The target is a cupin type-2 domain-containing protein from Alphaproteobacteria, possibly a single domain of it. The site spans strands and adjoining loops, where several glutamates lie among lysine, methionine and proline side chains. The binder is an antibody Fv. All structures and outcomes here come from a structural model, so they are plausible predictions that no experiment has checked.

Target sequence: MIGIAEIAPNVSIGRHTHPGPESGYLIEGGFELLIDGEAPRMLKAGDSYKVPPRTVHDAKTGPEGAKVIATYVVEKGQPIASPAK

Starting design: VH: DVQLQESGPSLVKPSQTLSLTCSVTGDSITSRGWSWIRKFPGNRLEYMGYVTKHGGTAYNPSLKSRISITRDTSKNQYYLDLNSVTTEDTATYYCANVSGYYWGQGTLVTVSA VL: DIVLTQSPATLSVTPGNSVSLSCRASQSVSLWLHWYQQKSHESPRLLIKFASTLHSGIPSRFSGSGSGTDFTLSINSVETEDFGMYFCQQSYNLPYTFGGGTKLEIK

Numbering is sequential along each chain, not by an antibody scheme. Binder residues are marked HC (heavy chain) or LC (light chain), and unmarked residues belong to the target. Each mutant is built on the running best and compared with it.

LC Ser91Pro, in CDR-L3, leaves the modelled interaction about the same. The serine has no steady contact, and the proline only grazes Pro63. A hydrogen bond to Glu64 passes from the HC Gly33 backbone to HC Ser99, apparently an even trade. The edit is not kept.

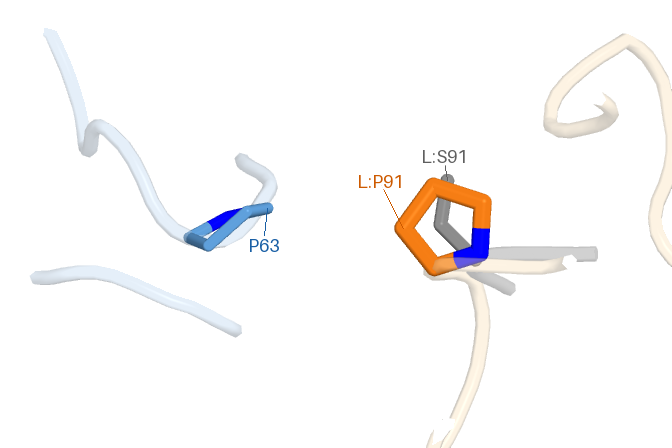
LC Ser91Pro near target Pro63, with the old side chain in gray, the new one in orange and target residues in blue. The close-ups each come from a single predicted structure, whose polar contacts are dashed; the text follows the consensus of the predictions, so the two can differ.

With HC Gly33Thr, in CDR-H1, the modelled interaction is also essentially unchanged. The backbone hydrogen bond to Glu64 persists and the threonine side chain adds another, perhaps worth little to a carboxylate that water can already satisfy. The starting design remains the running best.

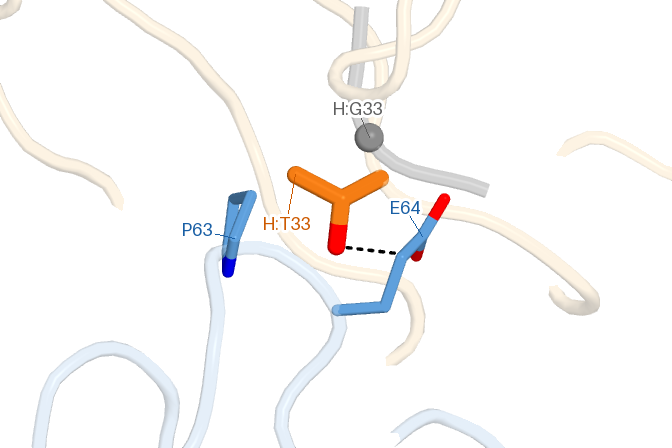
HC Gly33Thr with target Pro63 and Glu64.

LC Trp32Gln + LC Tyr92Phe makes the modelled interaction much weaker. The CDR-L1 tryptophan hydrogen-bonds to Glu32 and lies against Glu32, Met42, Lys60, Thr61 and Gly62, while the CDR-L3 tyrosine rests on Lys60 and bonds to it through the backbone. The mutant cannot be placed reliably. Losing the broad indole is the likelier cause, though neither edit is isolated.

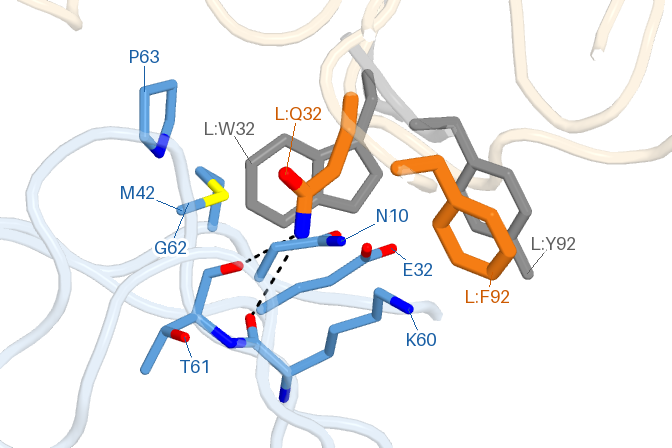
LC Trp32Gln + LC Tyr92Phe with target Glu32, Met42 and Lys60 to Pro63.

LC Trp32Gln + LC Tyr92Trp likewise gives a far weaker modelled interaction, with no dependable binding geometry. A larger ring at LC 92 does not rescue the design, and the shared glutamine again suggests that a flexible amide cannot replace the tryptophan's flat surface.

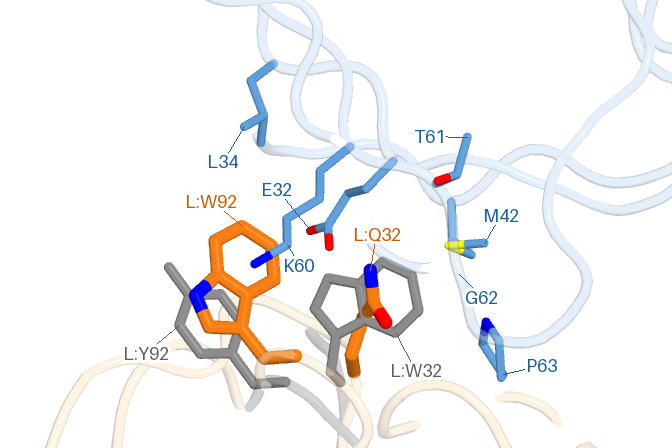
LC Trp32Gln + LC Tyr92Trp with target Glu32, Met42 and Lys60 to Pro63.

The modelled interaction weakens sharply with LC Ser30Tyr. This CDR-L1 serine hydrogen-bonds to Glu32, and the mutant's placement is uncertain. Tyrosine also has a hydroxyl, but probably holds it too far from the backbone to make the same bond.

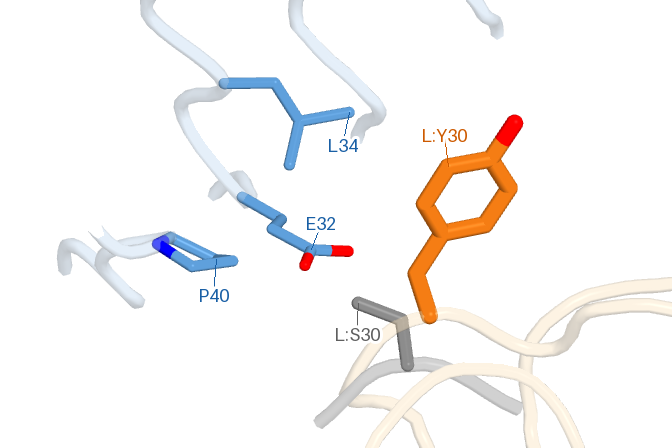
LC Ser30Tyr with target Glu32, Leu34 and Pro40.

HC Gly100Leu, in CDR-H3, strengthens the modelled interaction. Neither residue has a steady target contact, but neighbouring HC Ser99 now packs against Glu64 and hydrogen-bonds to it, while the HC Gly33 backbone bond is lost. The effect seems indirect, perhaps because replacing glycine restricts the loop. This mutant becomes the running best.

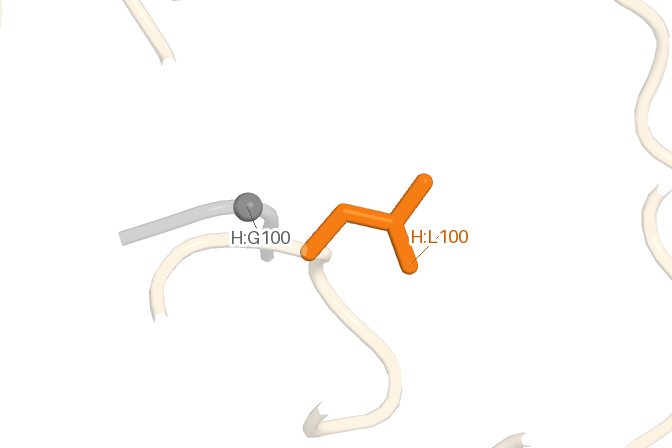
HC Gly100Leu, with no target residue close enough to be drawn.

LC Ser91Pro + LC Leu94Ala makes the modelled interaction stronger again. Where the serine only brushed the target, LC Pro91 sits against Pro63 and forms a backbone hydrogen bond to Asn10. LC Ala94 gives up most of the leucine's contact with Asn10. The LC Tyr92 backbone also bonds to Asn10, LC Asn93 bonds to Lys60 and LC Trp32 reaches Phe31, although HC Ser99 stops packing on Glu64.

The smaller side chain may let a proline-stiffened CDR-L3 settle closer. Proline alone was neutral in the starting design and alanine is untested alone, so the credit belongs to the pair. Both are carried forward.

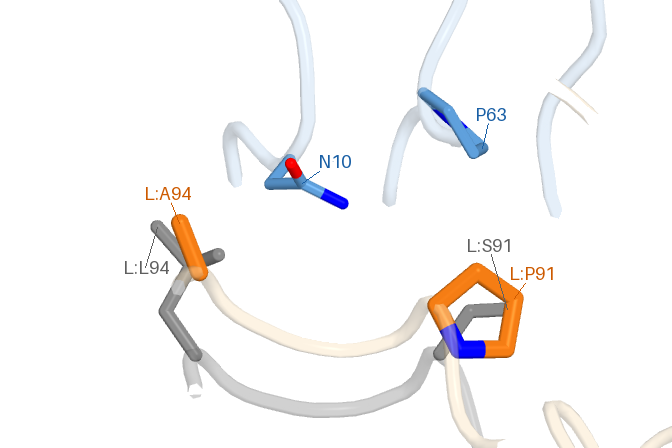
LC Ser91Pro + LC Leu94Ala with target Asn10 and Pro63.

LC Trp32Val greatly weakens the modelled interaction, and no reliable arrangement of the complex emerges. Valine is hydrophobic, but can neither span the patch from Phe31 to Gly62 nor donate a side-chain hydrogen bond to Glu32. This single edit supports the view that the tryptophan's loss could explain both glutamine mutants.

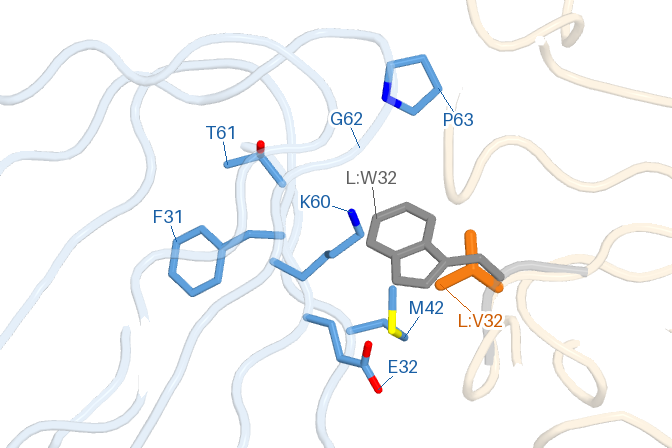
LC Trp32Val laid onto the earlier design's pose, with target Phe31, Glu32, Met42 and Lys60 to Pro63.

For LC Tyr92Arg, the modelled interaction is far weaker. Arginine gains a salt bridge to Glu32 and keeps the packing and backbone bond at Lys60, and HC Ser99 again packs on Glu64. However, the backbone bonds from LC 91 and LC 92 to Asn10 disappear, as does the bond from LC Asn93 to Lys60. The new charge pair apparently cannot repay the disruption of CDR-L3.

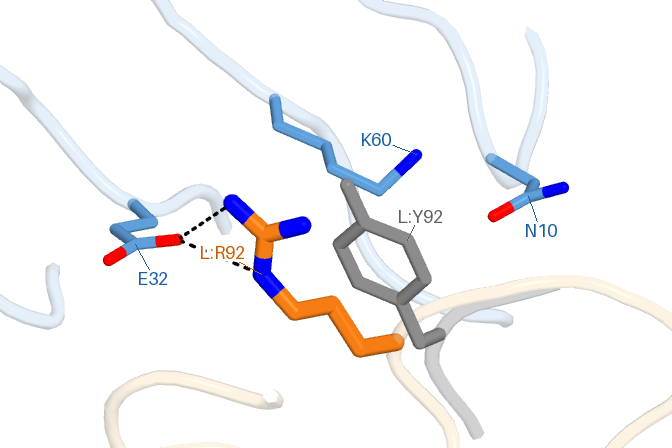
LC Tyr92Arg with target Asn10, Glu32 and Lys60.

HC Lys53Asp, in CDR-H2, leaves the modelled interaction much weaker. The lysine forms a salt bridge with Glu28, and the mutant has no trustworthy placement. Reversing the charge presumably turns that attraction into repulsion.

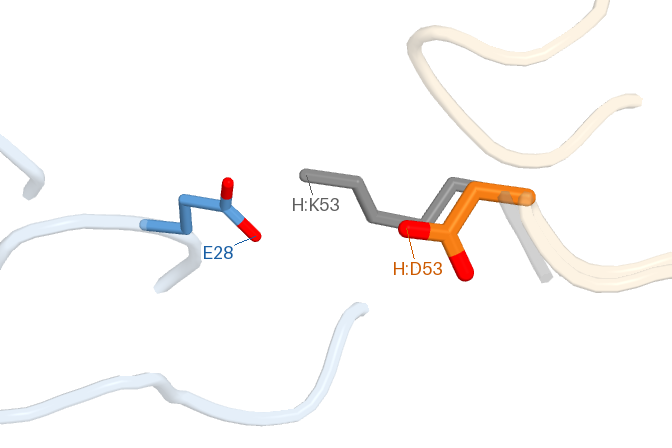
HC Lys53Asp with target Glu28.

The modelled interaction gets weaker with LC Phe50Met, in CDR-L2. Both side chains pack against Met42, so the contacts alone do not explain the drop. A rigid ring may offer the target's methionine a better surface than another flexible chain does.

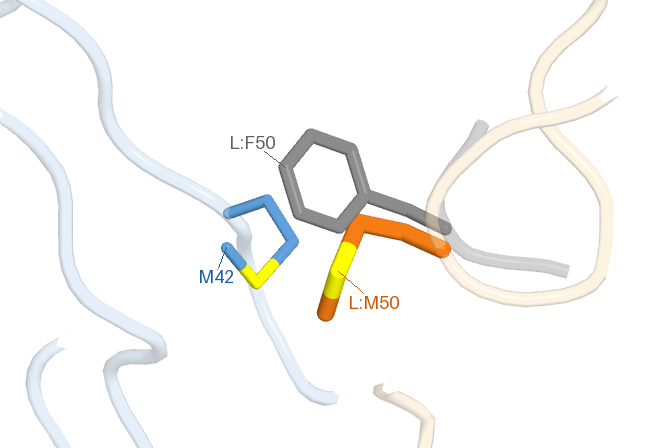
LC Phe50Met with target Met42.

LC Leu31Asn + LC Tyr92Ala produces a much weaker modelled interaction and an uncertain complex. One edit puts a polar amide where the CDR-L1 leucine meets Met42, and the other removes the ring lying along Lys60. Either loss of nonpolar surface could be responsible.

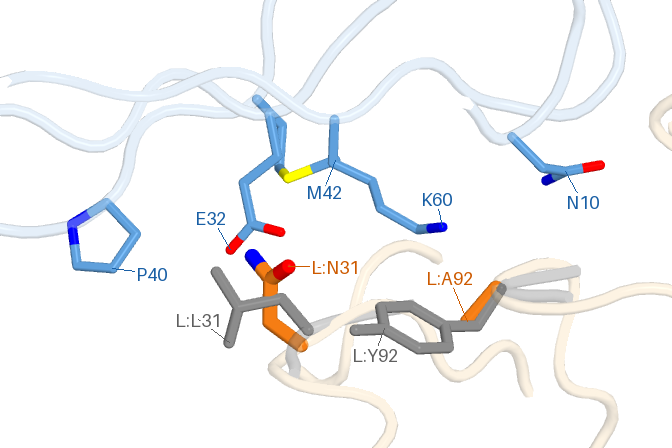
LC Leu31Asn + LC Tyr92Ala laid onto the earlier design's pose, with target Asn10, Glu32, Pro40, Met42 and Lys60.

HC Ser99Phe weakens the modelled interaction markedly, leaving the binder's position unresolved. In the running best, this CDR-H3 serine hydrogen-bonds to Glu64. Phenylalanine lacks the hydroxyl and probably brings too much nonpolar bulk beside the carboxylate.

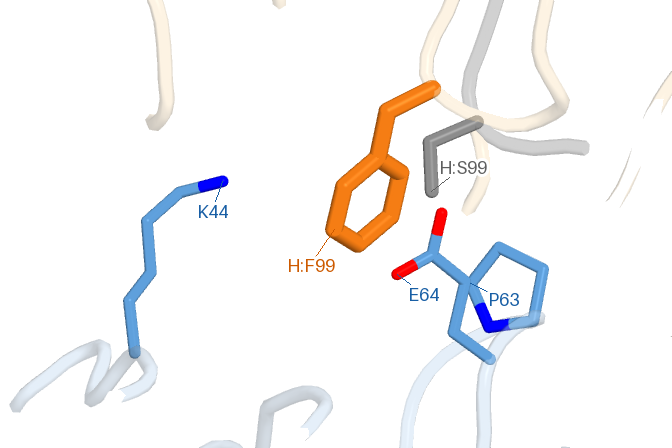
HC Ser99Phe with target Lys44, Pro63 and Glu64.

With LC Ser30Val + LC Phe50Leu, the modelled interaction becomes far weaker, and the complex is again poorly defined. Valine has no hydroxyl for Glu32, and leucine has no ring for Met42. Other single edits at both positions were unfavorable, so both changes may contribute.

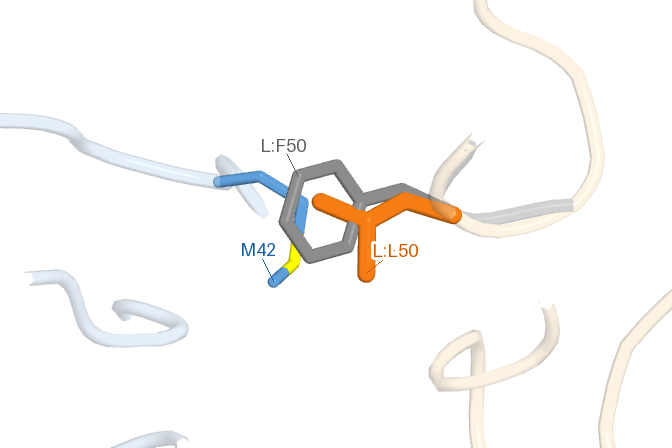
The LC Phe50Leu edit laid onto the earlier design's pose, with target Met42.

LC Pro91Ser + LC Tyr92Arg also makes the modelled interaction much weaker, with no reliable placement. Both replaced residues make backbone bonds to Asn10, besides packing on Pro63 and Lys60 respectively. Arginine alone already caused a large drop, and restoring serine beside it brings no rescue.

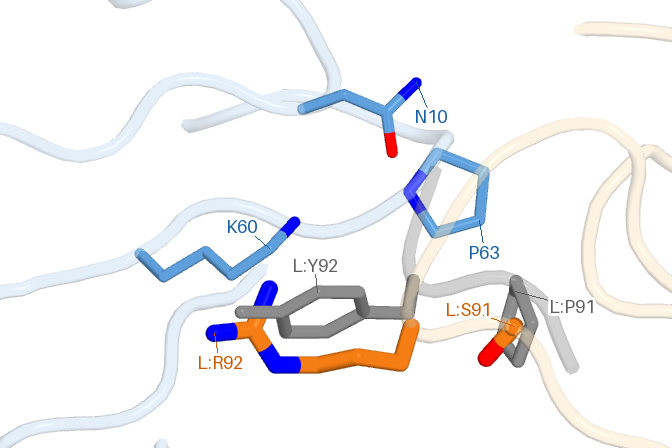
LC Pro91Ser + LC Tyr92Arg with target Asn10, Lys60 and Pro63.

HC Tyr50Asn, in CDR-H2, yields a stronger modelled interaction. The tyrosine contacted Asn10 and Pro63 in the starting design but by now only skims Pro9, and asparagine has no steady contact. The Glu64 hydrogen bond returns from HC Ser99 to the HC Gly33 backbone. These contacts do not account for the gain, though shedding an underused ring may ease the fit. This mutant is the new running best.

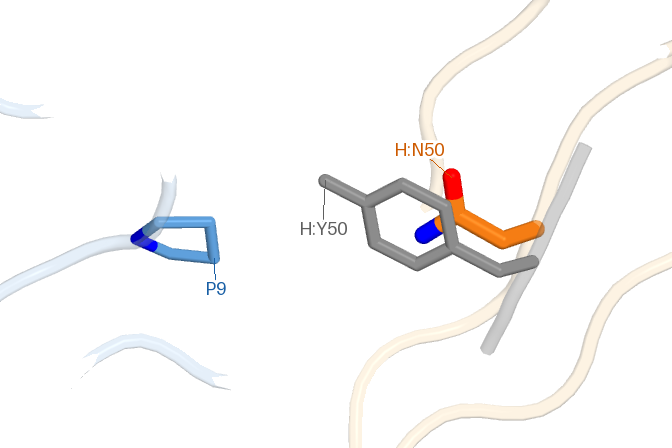
HC Tyr50Asn with target Pro9.

Under LC Pro91Tyr, the modelled interaction weakens substantially. Tyrosine still packs on Pro63, but the backbone bond to Asn10 and the bond from LC Asn93 to Lys60 are lost, and Glu64 switches back to HC Ser99. The larger residue probably shifts CDR-L3 away from its polar partners.

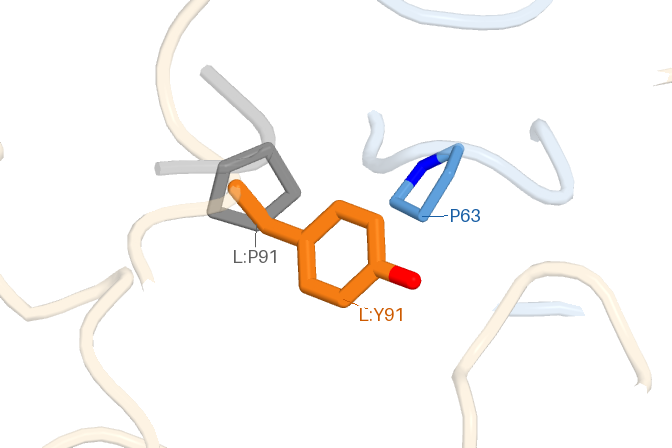
LC Pro91Tyr with target Pro63.

LC Ser30Lys results in a far weaker modelled interaction. Despite their opposite charges, the lysine merely lies against Glu32, with no salt bridge to replace the serine's hydrogen bond. LC Trp32 also loses its packing on Lys60. As with tyrosine, the side chain seems too long for this position.

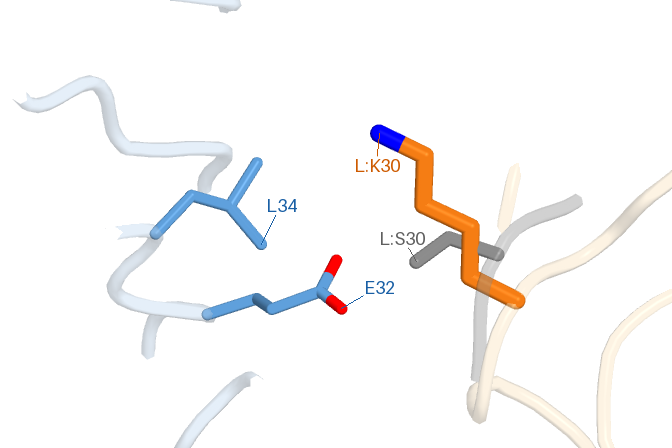
LC Ser30Lys with target Glu32 and Leu34.

The best design overall carries HC Tyr50Asn + HC Gly100Leu + LC Ser91Pro + LC Leu94Ala. Its modelled interaction is far stronger than that of the starting design, and its interface is predicted with confidence.

Final design: VH: DVQLQESGPSLVKPSQTLSLTCSVTGDSITSRGWSWIRKFPGNRLEYMGNVTKHGGTAYNPSLKSRISITRDTSKNQYYLDLNSVTTEDTATYYCANVSLYYWGQGTLVTVSA VL: DIVLTQSPATLSVTPGNSVSLSCRASQSVSLWLHWYQQKSHESPRLLIKFASTLHSGIPSRFSGSGSGTDFTLSINSVETEDFGMYFCQQPYNAPYTFGGGTKLEIK

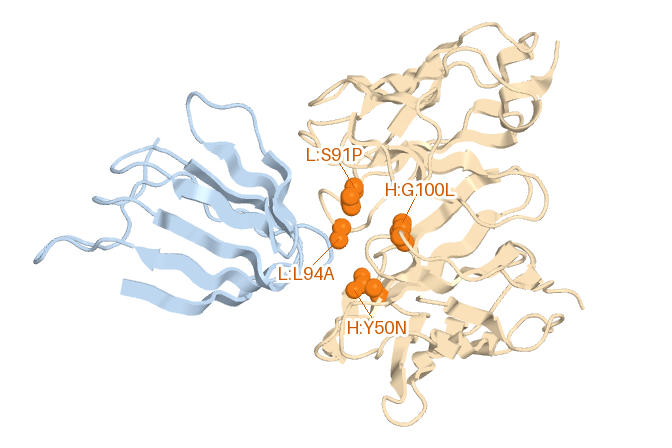
The whole final complex, with the target in pale blue, the binder in pale orange and the side chains that differ from the start as orange spheres.

Against this target, the predictions favor a broad aromatic surface at LC Trp32, covering Phe31, Glu32, Met42 and Lys60 to Gly62, with a short hydroxyl at LC Ser30 also bonding to Glu32. Met42 is best met by the ring of LC Phe50, alongside LC Leu31. In CDR-L3, they favor LC Pro91 paired with a small LC Ala94 and retention of LC Tyr92, an arrangement that, with LC Asn93 and LC Tyr96, engages Asn10, Lys60 and Pro63.

On the heavy chain, they favor a positive HC Lys53 opposite Glu28, a small polar HC Ser99 near Glu64, and leucine at HC 100 and asparagine at HC 50, both apparently acting indirectly. HC Val98 against Pro63 and Glu64, the HC Gly33 backbone bond to Glu64 and an HC His54 bond to Glu6 complete the interface.

The changes to avoid, by these predictions, are shrinking LC Trp32, removing the ring at LC 50, placing an acid opposite Glu28, and adding bulk at LC 30, LC 91 or HC 99. Although the site is acidic, new positive charges near Glu32 are disfavored at both positions tried, where they cost existing hydrogen bonds.